# An antibody Fv against a DUF1934 protein from Lactobacillaceae

An aspartate in a short loop between strands marked the site on this DUF1934 domain-containing protein, and both chains of the starting antibody Fv converged on it. The structures and outcomes described here all came from computation, not experiment.

Target sequence, possibly one domain of the protein: MSATNNERPVSVKLQTTIHQDGDKETFTFTETGTLVEMNGTAYLRYTEHQAGFETPVTFKVRPNGEVSLKRSGESATHLRFMADQTIPTRYTTAQGSMLLDVQTTTLSANVADSFDSGIVEIAYSLLTGETILGDYTLRLEFNVN

Starting Fv: VH: EVQLQQSGPVLVKPGASVKISCKASGYTFTSYTMHWVRQSNGKSLEWIGRINTSSGSASYKHNFKDKASLTVDKSSSTAYMELHSLTSEDSAVYYCARGTFDYWGQGTTLTVSS VL: QAVVTQESALTTSPGETVTLTCRSSTGAFTYDQRANWVQEKPDHLFTGLIAGRTNRLPGVPARFSGSLIGDKAALTITGAQTEDEAIYFCALKGLIPNVFGGGTKLTVL

In silico complex, binder last:
């Protein structure tokens, strides 16, 4: 099967630090999943586990430097990051949805030529209209097993 | 020592407006959002809104957007909440709270009575 | 409109371990929404205990700890003391408007 020929087991560590209203909190997920490379793009698929909840995640690093993080759980988001750009998205929960802007201030993606490993670091803000809801730093490390 | 000192109790008639102050000390005022919360008879707490103390940008719970107006004076490290068109249902104790809800003012009792 | 649900009352004894819980109608507590714990003592004395899921605020006794249990946030008092008799509020913080739970009255007998 073509999917199994190109899928590699991968270890993923995602750390997100949030600053909101003077609060600072760090979330860390250490998961296993699969890596697929297609035309220079790395696709990481894994499930985040927290307190009995499971959230499917797709993390994508494109050769042009665009990064995306898609969570497809009870709440759903598709965050797209490109250095020095603001990209709209829809944040959806069981109670409804809202429009958010993802403002990327810095983005560094260091993926090995073999796609065996990589480190992605992103500083961004989430906004509704002109109001900043929070400031974030995201660090994802992956290693093929 | 972090302190939030609120203005004193207020007694007014229906239809009036009042302005409650919250003077901060012991920390960098512009580093934290200021929240406003009220506690009515009983134990329930109701979030009114917040203000970014650096930019002055405020946001409100929907049912308070026409009731409350939040402002700051950075030079005096003071946050203000103005309440409009008061009714007896607005009688409560009103609090300012720093963005982590870690430090709270002592409360301002508002009584709206005919 | 988000609803934050807490036990209305709990009773414990000095030296016992008690756990207070908090659930949000918007879902589990993650980076998108967090729970802060606040204590109210007599004469409207409000102080923060836990910011985020687990961060004990300065000056808060070590017997207070924050955690997650299933889809709930939890405040655990390990070795409860008589001065811990108070009302404990869970505050939902995140991308949606802030909401307080109804508060849990803790009695220490």
């Amino acid at each position: 099967m073509s999917a199994t020929n190109n899928e590699r087991p991968v270890s993923v560590k995602l750390q997100t630090t949030i600053h909101q209203d003077g609060d600072k909190e760090t979330f860390t997920f250490t998961e296993t999943g699969t890596l697929v490379e297609m035309n220079g793009t790395a696709y990481l698929r894994y499930t985040e586990h927290q307190a009995g909840f499971e959230t499917p995640v797709t993390f994508k690093v494109r050769p042009n430097g665009e990064v995306s993080l898609k969570r497809s759980g009870e709440s759903a988001t598709h965050l797209r990051f490109m250095a020095d750009q603001t990209i709209p998205t829809r944040y959806t929960t069981a109670q409804g949805s809202m429009l958010l802007d993802v403002q990327t201030t810095t983005l560094s993606a260091n993926v090995a030529d073999s796609f065996d490993s990589g480190i992605v670091e992103i500083a961004y803000s989430l906004l509704t209209g002109e109001t900043i809801l929070g400031d974030y730093t995201l660090r994802l490390e992956f290693n093929v097993n | 020592e972090v302190q939030l000192q609120q203005s004193g109790p207020v007694l007014v008639k229906p239809g009036a407006s009042v302005k409650i102050s919250c003077k901060a000390s012991g920390y960098t005022f512009t580093s934290y959002t200021m929240h406003w919360v009220r506690q009515s008879n009983g134990k329930s707490l109701e979030w009114i809104g917040r203000i970014n103390t650096s930019s002055g940008s405020a946001s409100y719970k929907h049912n308070f957007k026409d009731k409350a107006s939040l402002t700051v004076d950075k030079s005096s490290s003071t946050a203000y909440m103005e309440l409009h068109s008061l009714t007896s249902e607005d009688s409560a104790v009103y609090y300012c709270a720093r963005g982590t809800f870690d430090y709270w003012g002592q409360g301002t009792t508002l009584t709206v009575s005919s | 409109q988000a609803v934050v649900t807490q036990e209305s009352a709990l009773t414990t004894s000095p030296g016992e371990t008690v756990t207070l819980t908090c659930r949000s109608s918007t879902g589990a507590f993650t980076y998108d929404q967090r729970a802060n714990w606040v204590q109210e003592k007599p004469d409207h004395l409000f102080t923060g205990l836990i910011a985020g899921r687990t961060n004990r605020l300065p000056g808060v006794p070590a017997r207070f700890s924050g955690s997650l249990i299933g889809d709930k946030a939890a405040l655990t008092i390990t070795g409860a003391q008589t001065e811990d008799e108070a009302i404990y509020f869970c505050a939902l913080k995140g991308l949606i408007p802030n909401v307080f739970g109804g508060g849990t009255k803790l009695t220490v007998l």

Binder residues carry H: or L: for the heavy or light chain, numbered sequentially along each; target residues have no prefix. The aspartate, Asp21, formed salt bridges with H:Arg50 and L:Lys93, while CDR-L1 lay across strands bearing Ile18, Phe27 and Tyr91. Each variant was built on and compared with the reference, the best design up to that point.

## L:Thr26→Arg + L:Tyr31→Phe

In CDR-L1, L:Thr26 rested on Gln95, while L:Tyr31 lay against Ile18, Phe27 and Arg71 and hydrogen-bonded to the last. Predicted binding was essentially unaffected, and the reference stood. L:Arg26 made a backbone hydrogen bond to Ser75, and L:Phe31 kept the ring's packing without the bond to Arg71. The hydroxyl seemed dispensable, unless the arginine compensated for it.

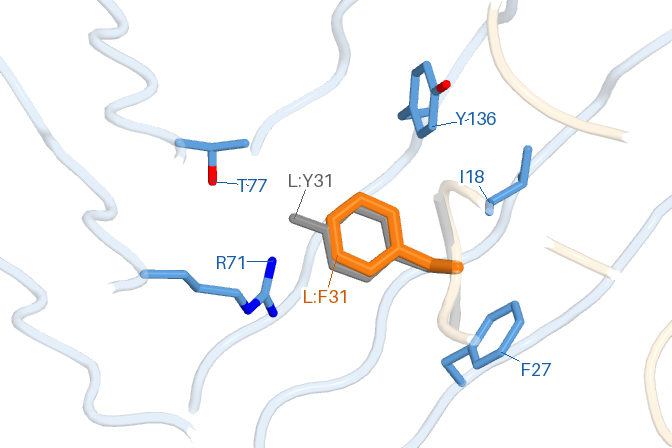
L:Tyr31→Phe near Ile18, Phe27 and Arg71, with the old side chain gray, the new one orange and target residues blue. Here and below, any dashes link polar atoms that lie close in one sampled model; the text counts only contacts that most of the models share.

## H:Gly99→Phe

H:Gly99, in CDR-H3, only grazed Asp21 and Asp23. Predicted binding weakened greatly relative to the reference, and the replacement was dropped. No reliable pose emerged, so the cause was uncertain; a bulky ring may not have fitted beside the acidic loop.

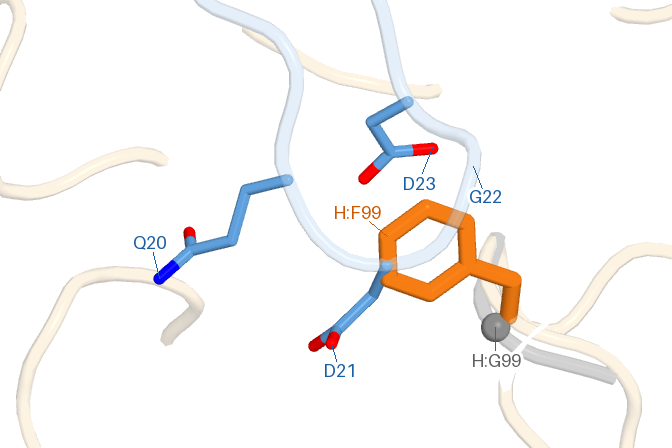
H:Gly99→Phe, overlaid on the earlier design's pose, near Asp21, Gly22 and Asp23.

## L:Thr30→Ala

L:Thr30 of CDR-L1 made glancing contact with Phe27 and Gln50. Once alanine was introduced, the modelled interaction weakened, and threonine was retained. L:Ala30 merely brushed Gln50. Packing appeared at Ala94 and Leu133 but disappeared at Gly22 and Gln50, as did the backbone bond from L:Arg53 to Glu25. Such scattered effects suggested that threonine helped shape its loop.

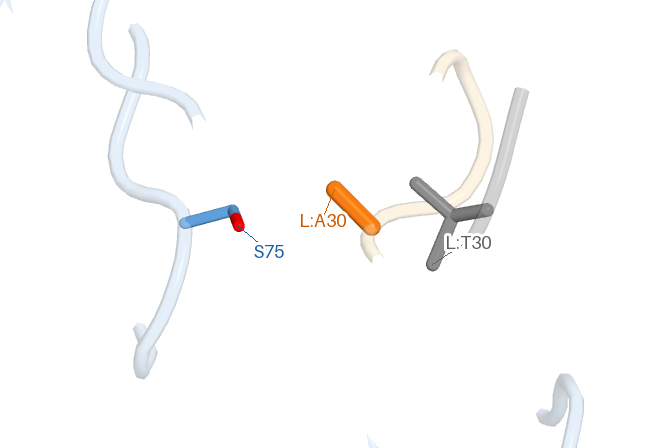
L:Thr30→Ala near Ser75, with the old binder overlaid on the new pose.

## H:Tyr32→Ser

H:Tyr32, in CDR-H1, leaned on Gly22. The model returned about the same binding with serine, leaving the reference in place. H:Ser32 hydrogen-bonded to the backbone of Asp21, apparently an even trade for the ring's packing.

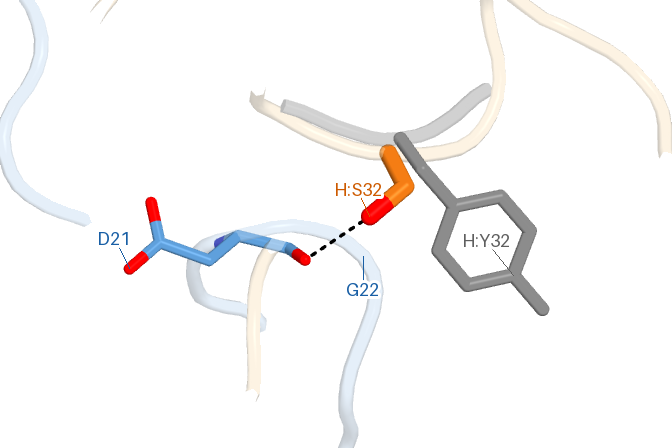
H:Tyr32→Ser beside Asp21 and Gly22.

## H:Thr100→Ser + L:Asp32→Asn

H:Thr100 of CDR-H3 sat against Asp23, and L:Asp32 of CDR-L1 against Tyr91. With both replaced, the complex was predicted to form more readily, and this variant became the reference. H:Ser100 only skimmed Asp23, while L:Asn32 stayed on Tyr91. The contacts did not explain the gain. Removing a negative charge near an acidic site may have helped, but neither replacement was tested alone.

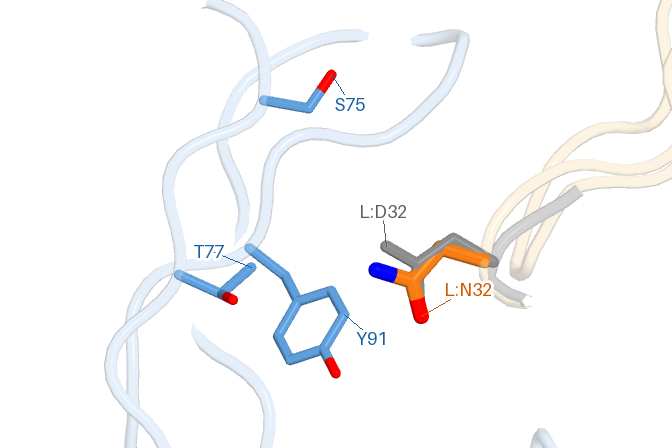
L:Asp32→Asn among Ser75, Thr77 and Tyr91.

## L:Tyr31→Ile

L:Tyr31 still packed against Ile18, Phe27 and Arg71, its hydroxyl bonded to the arginine. The computed verdict on isoleucine was much improved binding, and it was carried forward. L:Ile31 left Arg71 and nestled among Thr16, Ile18, Phe27 and Tyr136, while L:Arg34 gained packing on Ile18. A compact, branched side chain probably fitted this largely hydrophobic patch better than the flat ring of tyrosine or phenylalanine.

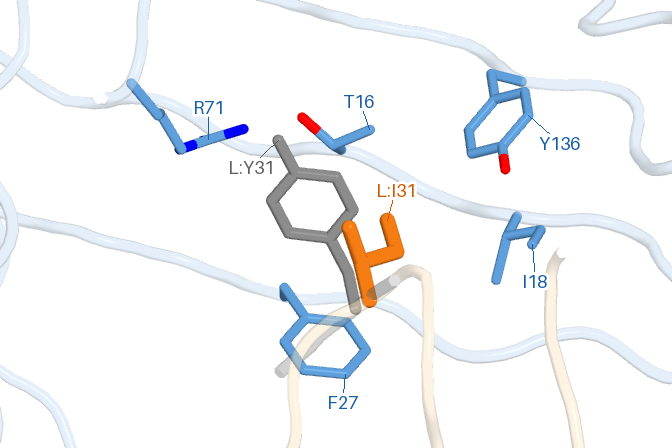
L:Tyr31→Ile with Thr16, Ile18, Phe27, Arg71 and Tyr136.

## L:Ala28→Pro

L:Ala28 of CDR-L1 touched Phe53. Proline left predicted binding much as it was and was not adopted. L:Pro28 kept Phe53 and reached Glu74, but L:Asn32 lost a hydrogen bond to Tyr136 that it made in the reference. Gain and loss may have cancelled.

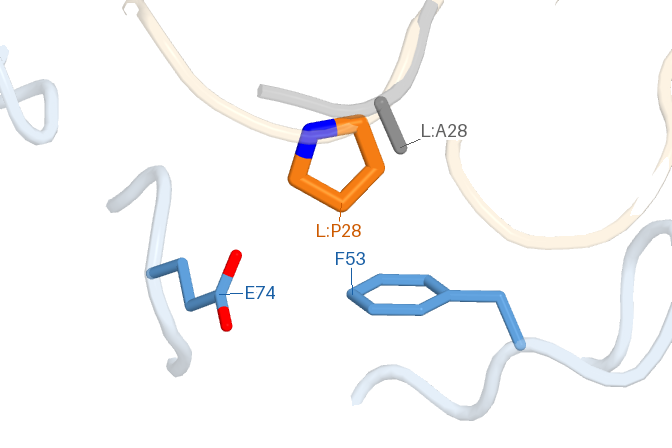
L:Ala28→Pro next to Phe53 and Glu74.

## H:Thr33→Ile + L:Gly94→Ser

H:Thr33 of CDR-H1 held Asp21 through packing and through backbone and side-chain hydrogen bonds; L:Gly94 of CDR-L3 bonded to Gln20 through its backbone. The pair was predicted to bind more weakly than the reference and was set aside. L:Ser94 kept its bond, but H:Ile33 offered only packing. The pose shifted, and H:Ser100 traded a backbone bond to Asp23 for a bond to Gly22. Depriving the Asp21 carboxylate of a hydroxyl was a plausible cause, although the serine could have contributed.

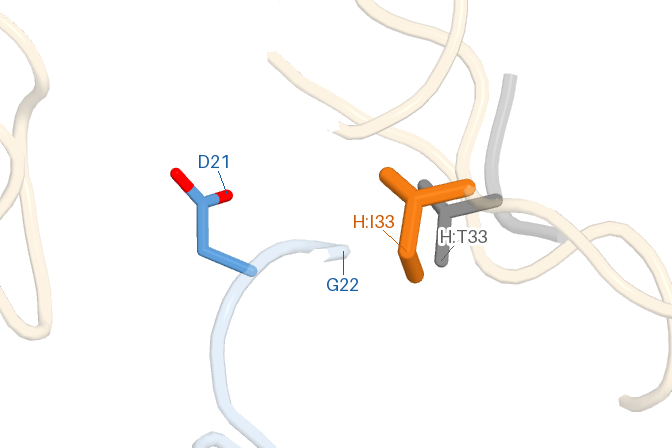
H:Thr33→Ile beside Asp21 and Gly22.

## L:Gln33→Glu

L:Gln33, in CDR-L1, lay at the fringe of Tyr91. With glutamate in place, the modelled interaction persisted largely unaltered, as did the reference. L:Glu33 lightly touched Thr92, Thr93 and Ala94. L:Ser25 and L:Thr26 lost contacts in that region, while others formed, including a backbone bond from L:Ala2 to Ala94. The loose fit probably left room for a charge.

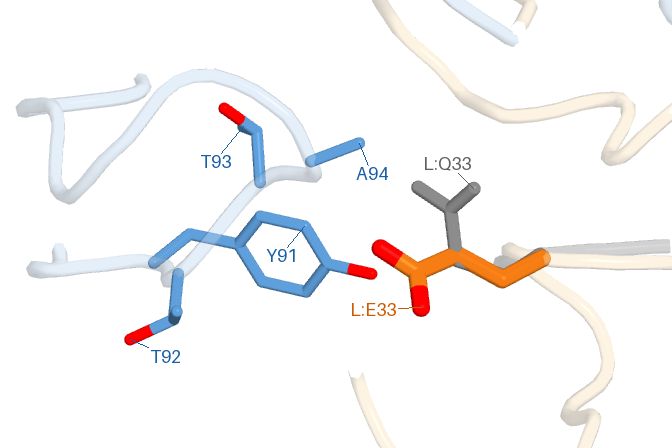
L:Gln33→Glu alongside Tyr91, Thr92, Thr93 and Ala94.

## L:Arg53→Asn + L:Lys93→Ser

L:Arg53 of CDR-L2 lay on Phe27 and engaged Glu25 through a salt bridge and a backbone hydrogen bond. L:Lys93 of CDR-L3 paired with Asp21. The model indicated little change in binding, and neither replacement was kept. Both salt bridges vanished: L:Asn53 scarcely reached Phe27, and L:Ser93 had no stable partner. Contacts with Tyr136 and the bond from H:His35 to Asp21 also lapsed, while L:Gly52 took over backbone bonding to Glu25. The bridges may have been worth little, as is common near solvent, or opposing effects may have balanced.

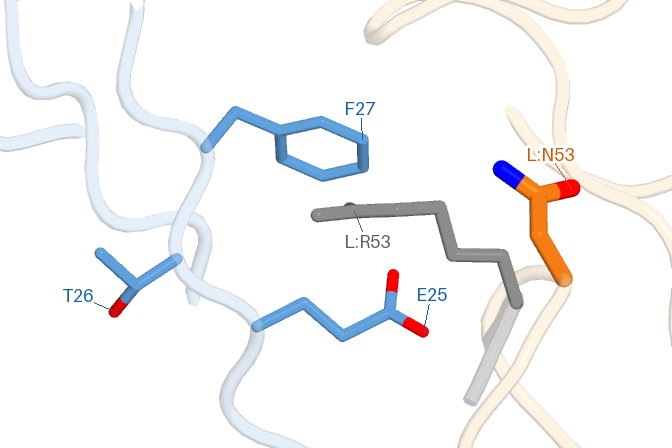
L:Arg53→Asn near Glu25, Thr26 and Phe27.

## H:Gly99→Arg + L:Ile31→Pro

H:Gly99 sat just at the edge of Asp21 and Asp23, and L:Ile31 occupied the patch of Thr16, Ile18, Phe27 and Tyr136. This complex was expected to form far less readily, and the variant was discarded. H:Arg99 made a salt bridge with Asp23, but H:Ser100 lost its backbone bond there and L:Arg53 its bridge to Glu25. L:Pro31 retained only Phe27. Crowding at H:99, as suspected for phenylalanine, and lost packing at L:31 could each have been responsible.

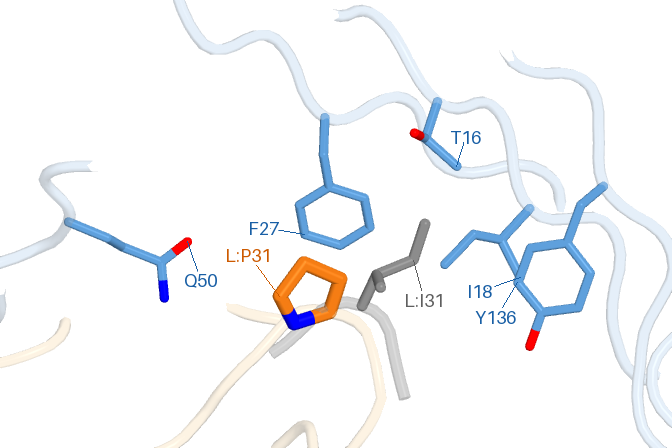
L:Ile31→Pro with Thr16, Ile18, Phe27 and Tyr136.

## L:Arg53→His

L:Arg53 still spanned Glu25 and Phe27. The computed verdict on histidine was improved binding, making this variant the reference. L:His53 gave up the salt bridge but stayed against Phe27, and L:Gly52 supplied the backbone bond to Glu25. Asparagine had allowed that same bond with little packing, so a compact ring against Phe27 was the likelier advantage, though the accompanying L:Lys93→Ser blurred the comparison.

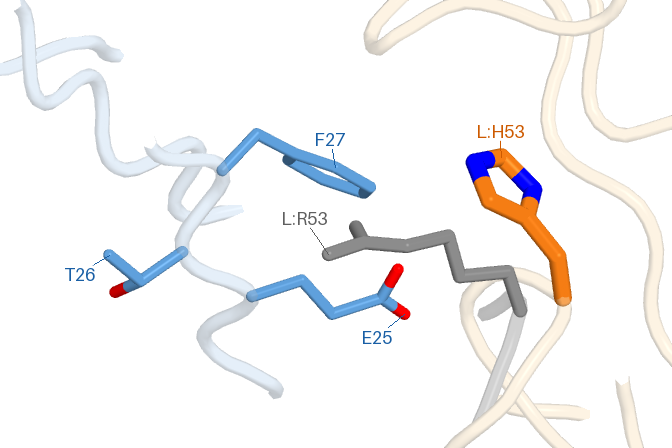
L:Arg53→His near Glu25, Thr26 and Phe27.

## H:Tyr32→Ser

This replacement was examined again in the current reference, where H:Tyr32 still rested on Gly22. Predicted binding was little affected, and tyrosine stayed. H:Ser32 again bonded to the Asp21 backbone, while H:Ser100 lost a hydrogen bond to Asp23. The position appeared to accept either ring packing or a small polar group.

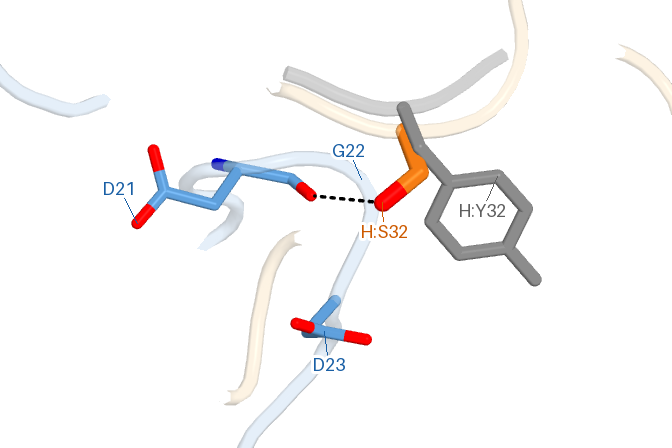
H:Tyr32→Ser with Asp21, Gly22 and Asp23.

## H:Thr33→Ser + L:Gln33→Glu

H:Thr33 gripped Asp21, and L:Gln33 now hydrogen-bonded to the backbone of Thr92. Predicted binding was roughly level with the reference, which was retained. H:Ser33 preserved all of threonine's contacts, suggesting that the hydroxyl mattered more than the methyl. L:Glu33 lost the Thr92 bond, perhaps offset by new bonds from H:Ser57 to Thr131 and from L:Lys93 to Gln20.

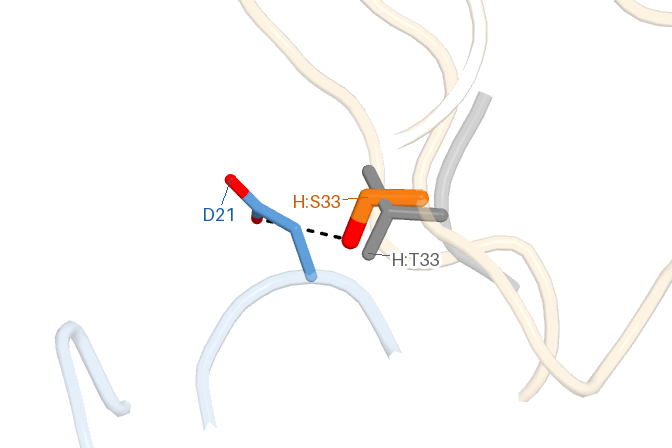
H:Thr33→Ser beside Asp21.

## The resulting design

The best design overall carried H:Thr100→Ser + L:Tyr31→Ile + L:Asp32→Asn + L:Arg53→His. It was predicted to bind far better than the start, with a confidently modelled interface.

Final Fv: VH: EVQLQQSGPVLVKPGASVKISCKASGYTFTSYTMHWVRQSNGKSLEWIGRINTSSGSASYKHNFKDKASLTVDKSSSTAYMELHSLTSEDSAVYYCARGSFDYWGQGTTLTVSS VL: QAVVTQESALTTSPGETVTLTCRSSTGAFTINQRANWVQEKPDHLFTGLIAGHTNRLPGVPARFSGSLIGDKAALTITGAQTEDEAIYFCALKGLIPNVFGGGTKLTVL

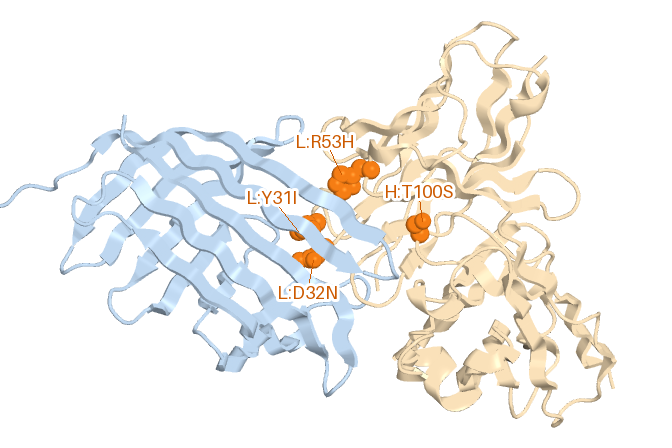
The whole final complex, with the target pale blue, the binder pale orange and side chains differing from the start as orange spheres.

## What the target wanted

The predictions favored a branched aliphatic side chain at L:31 for the patch of Thr16, Ile18, Phe27 and Tyr136, and a compact ring at L:53 against Phe27. At the acidic loop they favored small or polar residues: a hydroxyl at H:33 for Asp21 and glycine at H:99. Serine at H:100 and neutral asparagine at L:32 were supported only as a pair. L:Arg34, reaching Gln20 and Glu25, and L:Leu95, on Tyr91 and Leu126, also carried the modelled interface but were never varied.

H:32, L:28 and L:33 tolerated the replacements tried. The predictions argued against bulk at H:99 and alanine at L:30 and, from paired replacements only, against proline at L:31 and isoleucine at H:33. They favored close fit and well-placed hydrogen bonds over the accumulation of salt bridges.